# A nanobody against cyanobacterial RimP

The target is RimP from Cyanobacteriota, a factor that helps the small ribosomal subunit mature.

Target sequence: MPHPLLPELEQLTQRVAGLQGFELCGIQLLTHMNPITLQVQIRHTSGSDVNLDDCAGFSGVLGEALEESQQLVEAYVLEISSPGIGEQLSCDRDFQTFRGFPVDVTHRDQGNVEHRLEGLLHERNTDSLQINIRGRIKSIPRDQVIEVRLTTPGQ

Starting nanobody: EVQLQESGGGLVQAGGSLRLSCAASGRTISTYYMGWFRQAPGKEREFVAEISRSGYTLYYADSVKGRFTISRDNAKNTVYLQMNSLKPEDTAVYYCAAARSLTAEPLYWGQGTQVTVSS

Computed backbone of the complex, before any changes:
């Protein structure tokens, strides 16, 4: 169930992201963490790569806005990331959240040789991982997938 | 001006814990973002953790999330770093720093305290 504060946090975060030239890709409030953790994922509205400086800069601006709004009145961790900065996808929710994002897939062929490919995440279902490569869907059996990481677009 | 003095470093086995303290003098730290940075031999200084002026907003490097906890006590003019589940790669000189904001270059640095994690 979504936390009751999440709609207000999302609205504020979306406004701040827009003013800073970013698009809000995801926001999660992890109440099982101590302290609780607000995770935010961003990307450039232009489509250019988001680097660590961008994430740090956005963290500062959003952190100030959150404190001024007083929507969170207890200690919390603020984590800003970009889908394209090396994040490994593991659970089914990750593959739903990051549909359409650039990914780097490491997988093993029938000869047990590792390969890497890049494309846009289309879907992961029970049987396969599907990657869009320049408009064509490539399907990789799920048991052959070693690792899926979010990446920055080539250019 | 603010003078920062770290303490609490030392030698600890992997998996162990240490608590670093950063005592400030000269001016209250209540108006500053306070942070911890570290520098391993032959590497550039890197961000570890930072805490906002109020103490409500906390920031961590990915490498320490879930293991380290930053806190502050403005009444004691002190900042802490609780380090749990320590790994050999945490070995470094740890510095306390004060800055105007998260992204501003720190205005004041401590002298550093050595943390060594052995396997």
């Amino acid at each position: 169930m979504p936390h009751p504060l999440l709609p207000e946090l999302e609205q504020l975060t979306q406004r701040v992201a827009g003013l800073q030239g970013f698009e809000l890709c995801g926001i999660q409030l992890l109440t099982h963490m101590n302290p609780i953790t607000l995770q935010v994922q961003i990307r450039h509205t232009s489509g250019s790569d988001v680097n660590l400086d961008d994430c740090a800069g956005f963290s500062g601006v959003l952190g100030e806005a959150l404190e001024e709004s007083q929507q969170l009145v207890e200690a919390y961790v603020l984590e800003i990331s970009s889908p394209g900065i090396g994040e490994q996808l593991s659970c089914d929710r990750d593959f739903q959240t990051f549909r359409g994002f650039p990914v780097d897939v490491t997988h093993r062929d029938q000869g047990n040789v590792e390969h890497r490919l890049e494309g846009l995440l289309h879907e992961r279902n029970t049987d396969s991982l599907q990657i869009n490569i320049r408009g064509r869907i490539k399907s990789i059996p799920r048991d052959q997938v070693i690792e899926v990481r979010l990446t920055t677009p080539g250019q | 001006e603010v003078q920062l003095q770290e303490s609490g470093g030392g030698l600890v086995q992997a998996g162990g814990s240490l608590r670093l303290s950063c005592a400030a003098s000269g001016r209250t730290i209540s108006t500053y973002y306070m942070g911890w940075f570290r520098q391993a031999p032959g590497k550039e200084r890197e961000f570890v953790a930072e805490i906002s002026r109020s103490g409500y907003t906390l920031y961590y490097a990915d490498s320490v999330k879930g293991r380290f906890t930053i806190s502050r006590d403005n009444a004691k003019n002190t900042v802490y770093l609780q380090m749990n589940s320590l790994k050999p790669e945490d070995t470094a000189v740890y510095y306390c720093a004060a800055a105007r904001s998260l992204t501003a270059e720190p205005l004041y640095w401590g002298q550093g305290t050595q943390v060594t994690v052995s396997s």

The site comprises a helical face of the target from Ala56 to Glu67, a loop from Leu72 to Ala75, a strand from Tyr76 to Glu79, and Pro35 in another loop. Numbering runs sequentially along each chain, without an antibody scheme. All structures and outcomes here come from a structural model and are plausible but untested predictions.

## The helical face

The first step puts leucine in place of the nanobody's Thr103, a CDR3 residue resting on target Ala56. The variant is a poorer predicted binder and is dropped. The model cannot place it with confidence, leaving the cause unclear.

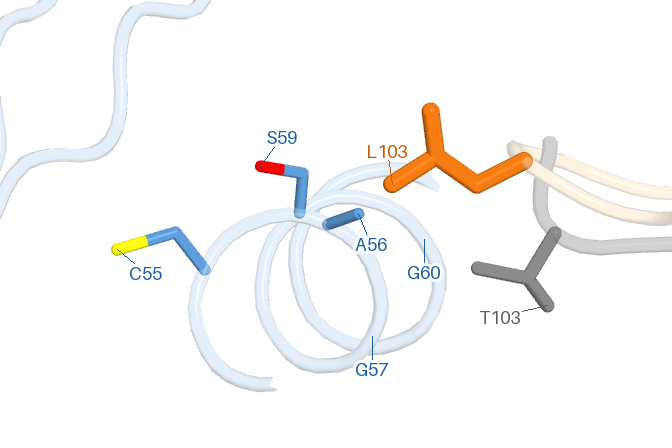
Leucine in place of Thr103, overlaid on the earlier pose near target Ala56, Ser59 and Gly60, with the old side chain gray, the new one orange and target residues blue. The close-ups each come from a single predicted structure, whose polar contacts are dashed; the text goes by what most predictions agree on, which may be fewer bonds.

Next, tyrosine replaces Ser52 in CDR2, which hydrogen-bonds to target Glu67. This variant is predicted to bind worse than the start and is set aside. No reliable pose emerges, but a large ring may not fit where a small hydroxyl meets the carboxylate.

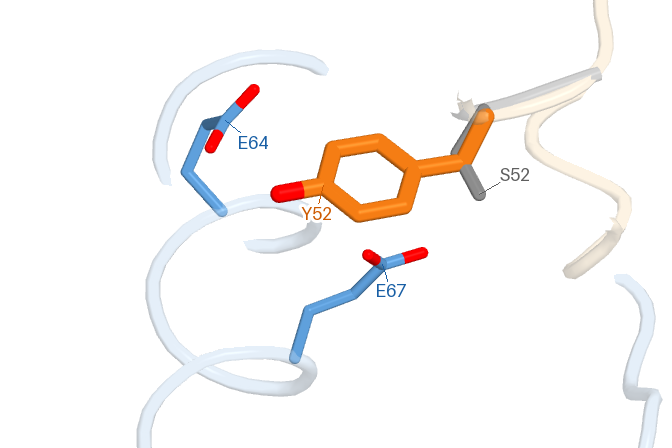
Tyrosine in place of Ser52, overlaid on the earlier pose beside target Glu64 and Glu67.

Glutamate is then tried in place of Thr103, the neighbor of target Ala56. Predicted binding is worse, and the starting design remains the running best. The pose is uncertain; a negative charge may be unwelcome against an already acidic helix.

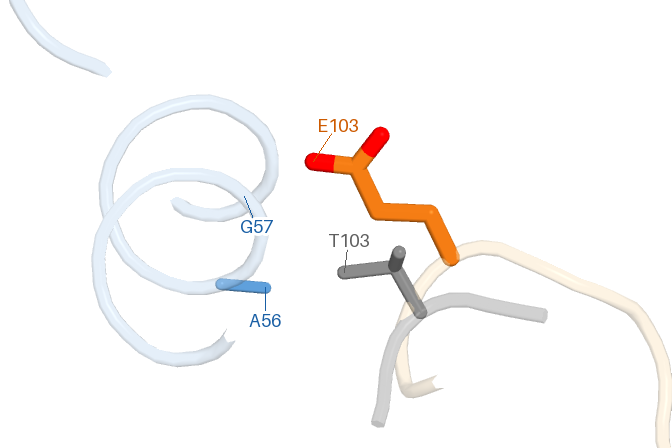
Glutamate in place of Thr103, overlaid on the earlier pose near target Ala56 and Gly57.

The following step combines leucine in place of Thr103 with histidine in place of Tyr33. The threonine touches target Ala56, while the CDR1 tyrosine lies against target Glu64 and hydrogen-bonds to it. The pair gives a far better predicted binder and becomes the running best.

His33 keeps the hydrogen bond without the packing, and Leu103 settles on target Ser59 and Gly60. Among other shifts, nanobody Tyr59 gains a hydrogen bond to the backbone of target Ser59, while nanobody Thr57 leaves target Leu78. The smaller ring may let the nanobody reseat itself. Leucine alone did not help, so histidine appears to matter, but whether it would suffice alone is untested.

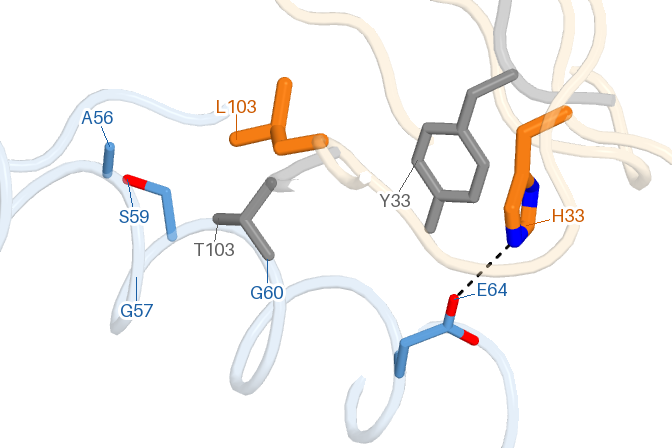
Histidine in place of Tyr33 and leucine in place of Thr103, with target Ala56, Ser59, Gly60 and Glu64.

Methionine now goes in place of Leu103, which covers target Ser59 and Gly60. The design is predicted to bind better, and Met103 is carried forward. It touches the same residues, so the contacts do not explain the gain. A flexible, unbranched chain may lie more easily on the flat patch that a glycine leaves on a helix.

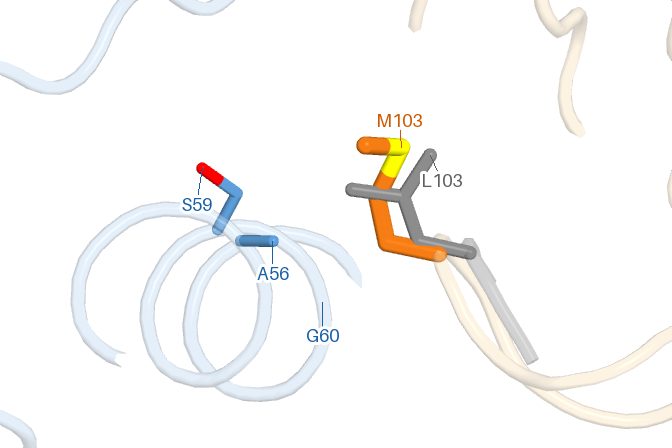
Methionine in place of Leu103, with target Ala56, Ser59 and Gly60.

## The strand and the loop before it

Nanobody Leu58 in CDR2 nestles against target Pro35, Tyr76 and Val77, and its backbone hydrogen-bonds with those of target Tyr76 and Leu78. With lysine in its place, the variant is a far poorer predicted binder, so leucine stays. The model finds no dependable arrangement. Pressing a charge into this nonpolar patch is probably costly and may unsettle the backbone pairing.

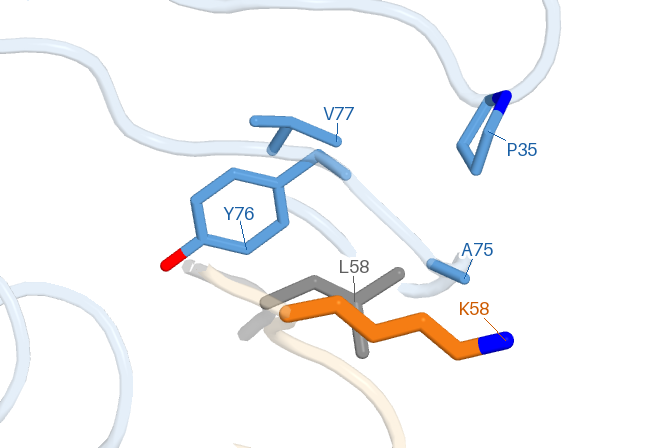
Lysine in place of Leu58, overlaid on the earlier pose near target Pro35, Tyr76 and Val77.

The next substitution is leucine in place of nanobody Tyr56, which leans on target Val73 and Glu74 and pairs its backbone with target Tyr76. The result is a better predicted binder and the new running best. Leu56 keeps all these contacts. They offer no clear explanation, though a compact aliphatic group may fit the loop better than a ring does.

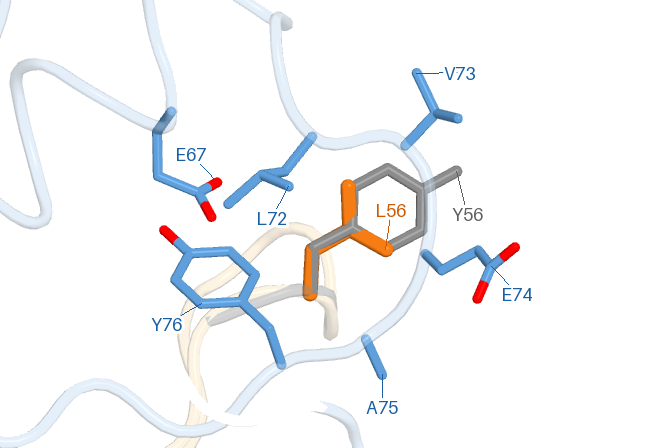
Leucine in place of Tyr56, with target Val73, Glu74 and Tyr76.

Glycine in place of Leu56 then removes the side chain that meets target Val73 and Glu74. This design is predicted to bind far worse and is discarded. Its placement is uncertain, but glycine offers the loop no packing surface and probably loosens the backbone that pairs with the target's strand.

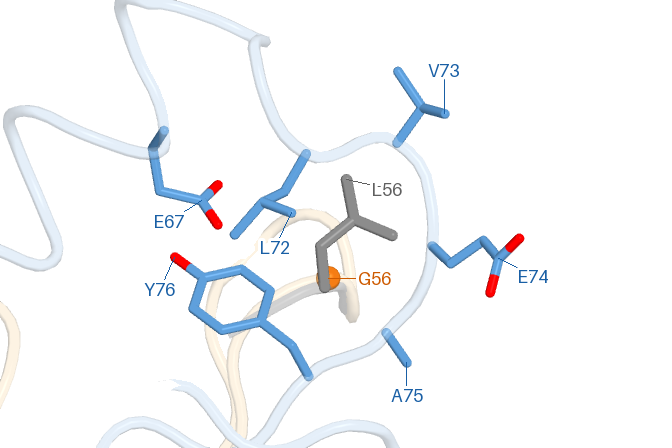
Glycine in place of Leu56, overlaid on the earlier pose near target Val73, Glu74 and Tyr76.

Another step puts arginine in place of Leu56 and isoleucine in place of Thr57. The leucine lies along the target's loop, while the threonine touches target Tyr76 and hydrogen-bonds to it and to target Glu67. Together they make a poorer predicted binder, and neither is kept.

Arg56 forms a salt bridge with target Glu67 and hydrogen-bonds to the backbone of target Glu67 and Leu72. Ile57 meets target Leu66, Tyr76 and Leu78 but gives up the threonine's hydrogen bonds. The new contacts may not repay that loss, although the two effects cannot be separated.

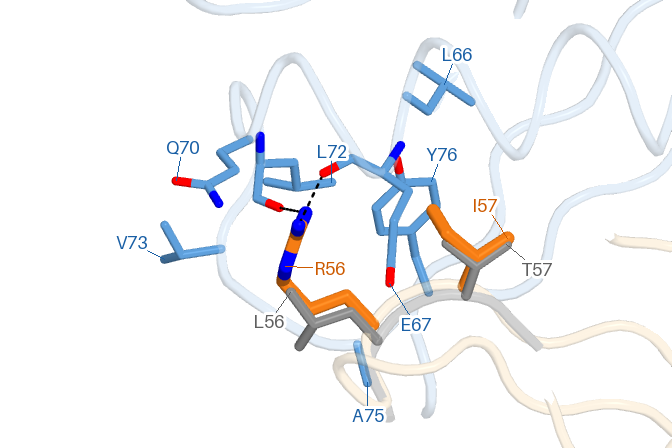
Arginine in place of Leu56 and isoleucine in place of Thr57, with target Leu66, Glu67, Leu72 and Tyr76.

## Across loop, helix and strand

Phenylalanine in place of Leu56 comes together with asparagine in place of Met103. In the running best, the leucine touches target Val73 and Glu74, and the methionine now touches only target Gly60. Predicted binding is far worse, and both substitutions are dropped. Phe56 keeps the loop contacts and adds packing against target Tyr76, while Asn103 trades Gly60 for a hydrogen bond to the backbone of target Ala56. Lost nonpolar cover on the helix could be responsible, as could the ring.

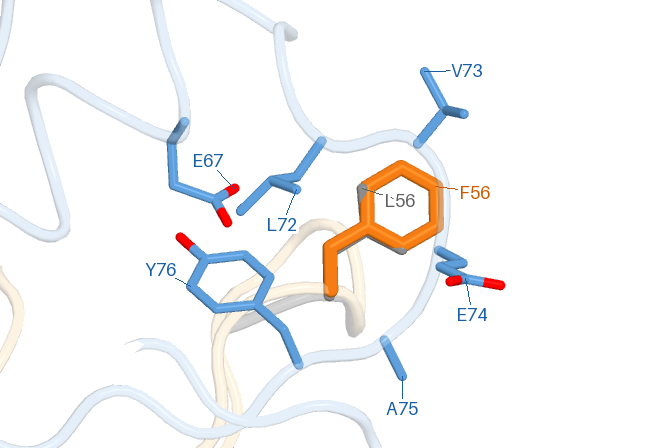
Phenylalanine in place of Leu56, with target Val73, Glu74 and Tyr76.

Nanobody Tyr59 spans helix and strand, touching target Ser59 and Leu78 and hydrogen-bonding to the serine's backbone. Arginine in its place is predicted to bind worse, so tyrosine is retained. Arg59 still touches and hydrogen-bonds to target Ser59 but loses Leu78, suggesting that the ring's value lies in reaching both.

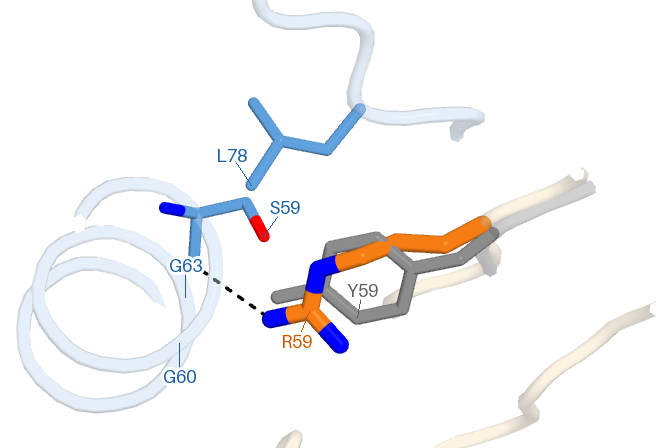
Arginine in place of Tyr59, with target Ser59, Gly60, Gly63 and Leu78.

Threonine, the original residue, is next tried in place of Met103, which lies over target Gly60. The reversion is a far poorer predicted binder, and methionine stays. Thr103 touches target Gly60 and Val61, and nanobody Thr57 regains target Leu78, so lost contacts are not the explanation. A short, polar side chain may simply cover the helix less well.

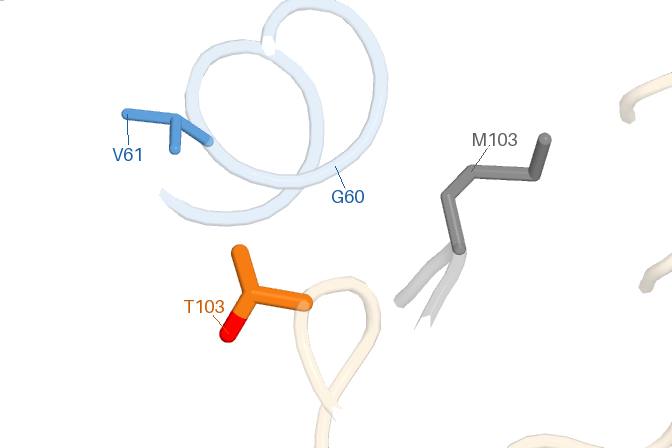
Threonine in place of Met103, with the earlier nanobody overlaid on the new pose beside target Gly60 and Val61.

A further step pairs phenylalanine in place of Ser54, a hydrogen-bond partner of target Glu67, with leucine in place of Met103 over target Gly60. The variant is predicted to bind worse and is not adopted. Phe54 loses the hydrogen bond and only grazes target Glu67 and Gln70. Leu103 touches target Ser59 and Gly60, while nanobody Leu56 slips off target Val73. The missing bond may contribute, but leucine has already trailed methionine at this position.

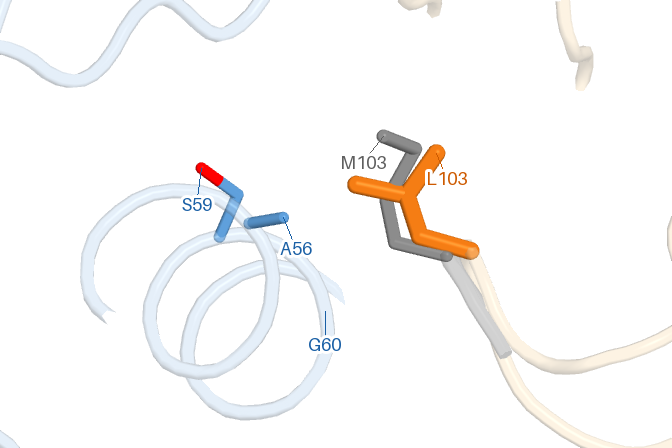
Leucine in place of Met103, with target Ala56, Ser59 and Gly60.

Within CDR3, lysine goes in place of Arg100 and isoleucine in place of Leu102. The arginine only brushes target Glu64, whereas the leucine lies across target Gly60, Gly63 and Glu64 and hydrogen-bonds to Glu64 through its backbone. Though conservative, the pair yields a far poorer predicted binder, and the running best stands.

Lys100 makes no lasting contact, Ile102 keeps the leucine's contacts, and nanobody Leu56 loses target Val73. These small differences hardly account for the drop; either substitution might alter the shape of CDR3.

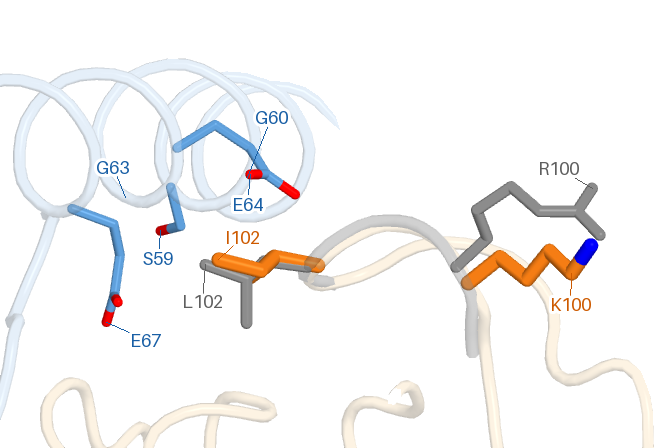
Lysine in place of Arg100 and isoleucine in place of Leu102, with target Gly60, Gly63 and Glu64.

Tyrosine in place of Leu56, at the target's loop, is then combined with tryptophan in place of Tyr59, the link between target Ser59 and Leu78. This design is predicted to bind far worse, and neither substitution is carried forward. Tyr56 repeats the leucine's contacts. Trp59 touches target Gly63 and Leu78 but loses Ser59, and nanobody Thr57 loses its backbone hydrogen bond to target Glu67. The larger ring may displace CDR2, though tyrosine at position 56 has already fared worse than leucine and may share the cost.

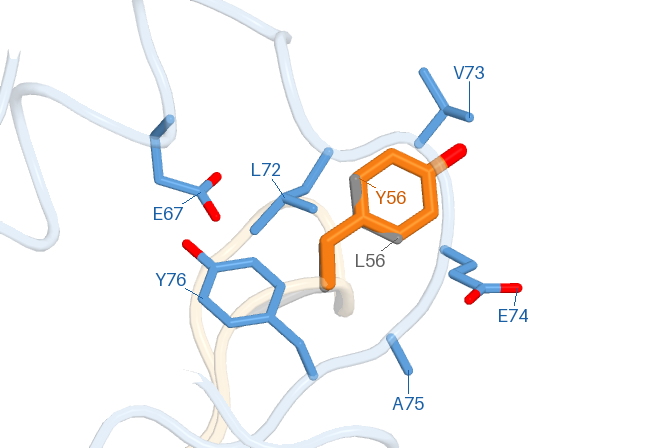
Tyrosine in place of Leu56, with target Val73, Glu74 and Tyr76.

## The whole interface

The best design overall carries His33, Leu56 and Met103. It is a far better predicted binder than the start, and its interface is modelled with confidence.

Final nanobody: EVQLQESGGGLVQAGGSLRLSCAASGRTISTYHMGWFRQAPGKEREFVAEISRSGLTLYYADSVKGRFTISRDNAKNTVYLQMNSLKPEDTAVYYCAAARSLMAEPLYWGQGTQVTVSS

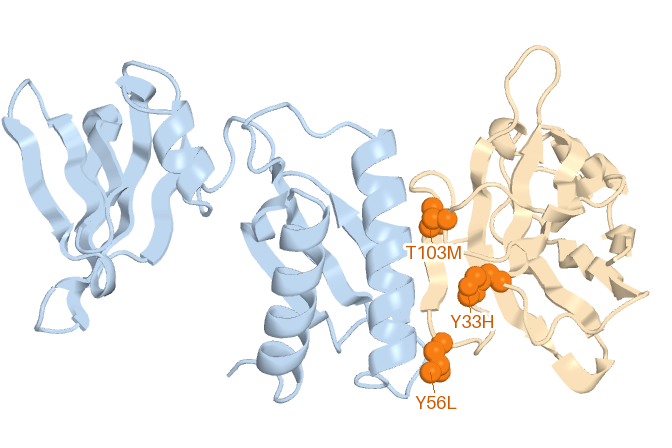
The final complex, with the target pale blue, the nanobody pale orange and the side chains that differ from the start as orange spheres.

Along the target's strand and loop, the predictions favor backbone pairing through nanobody positions 56 and 58, with leucine at each. Nanobody Tyr60 against target Val77, and a salt bridge from nanobody Lys65 to target Glu79, extend this surface, though neither is varied.

At the helix's glutamates they favor polar partners: nanobody His33 and Arg53 for target Glu64, and nanobody Ser52, Ser54 and Thr57 for target Glu67. The patch around target Gly60 and Gly63 suits nonpolar cover from nanobody Leu102 and Met103, while nanobody Tyr59 ties helix to strand.

The predictions argue against a charge at nanobody position 58, glycine or a ring at 56, bulk at 52, arginine at 59, and short polar side chains at 103. An added salt bridge or hydrogen bond does not by itself make a better predicted binder.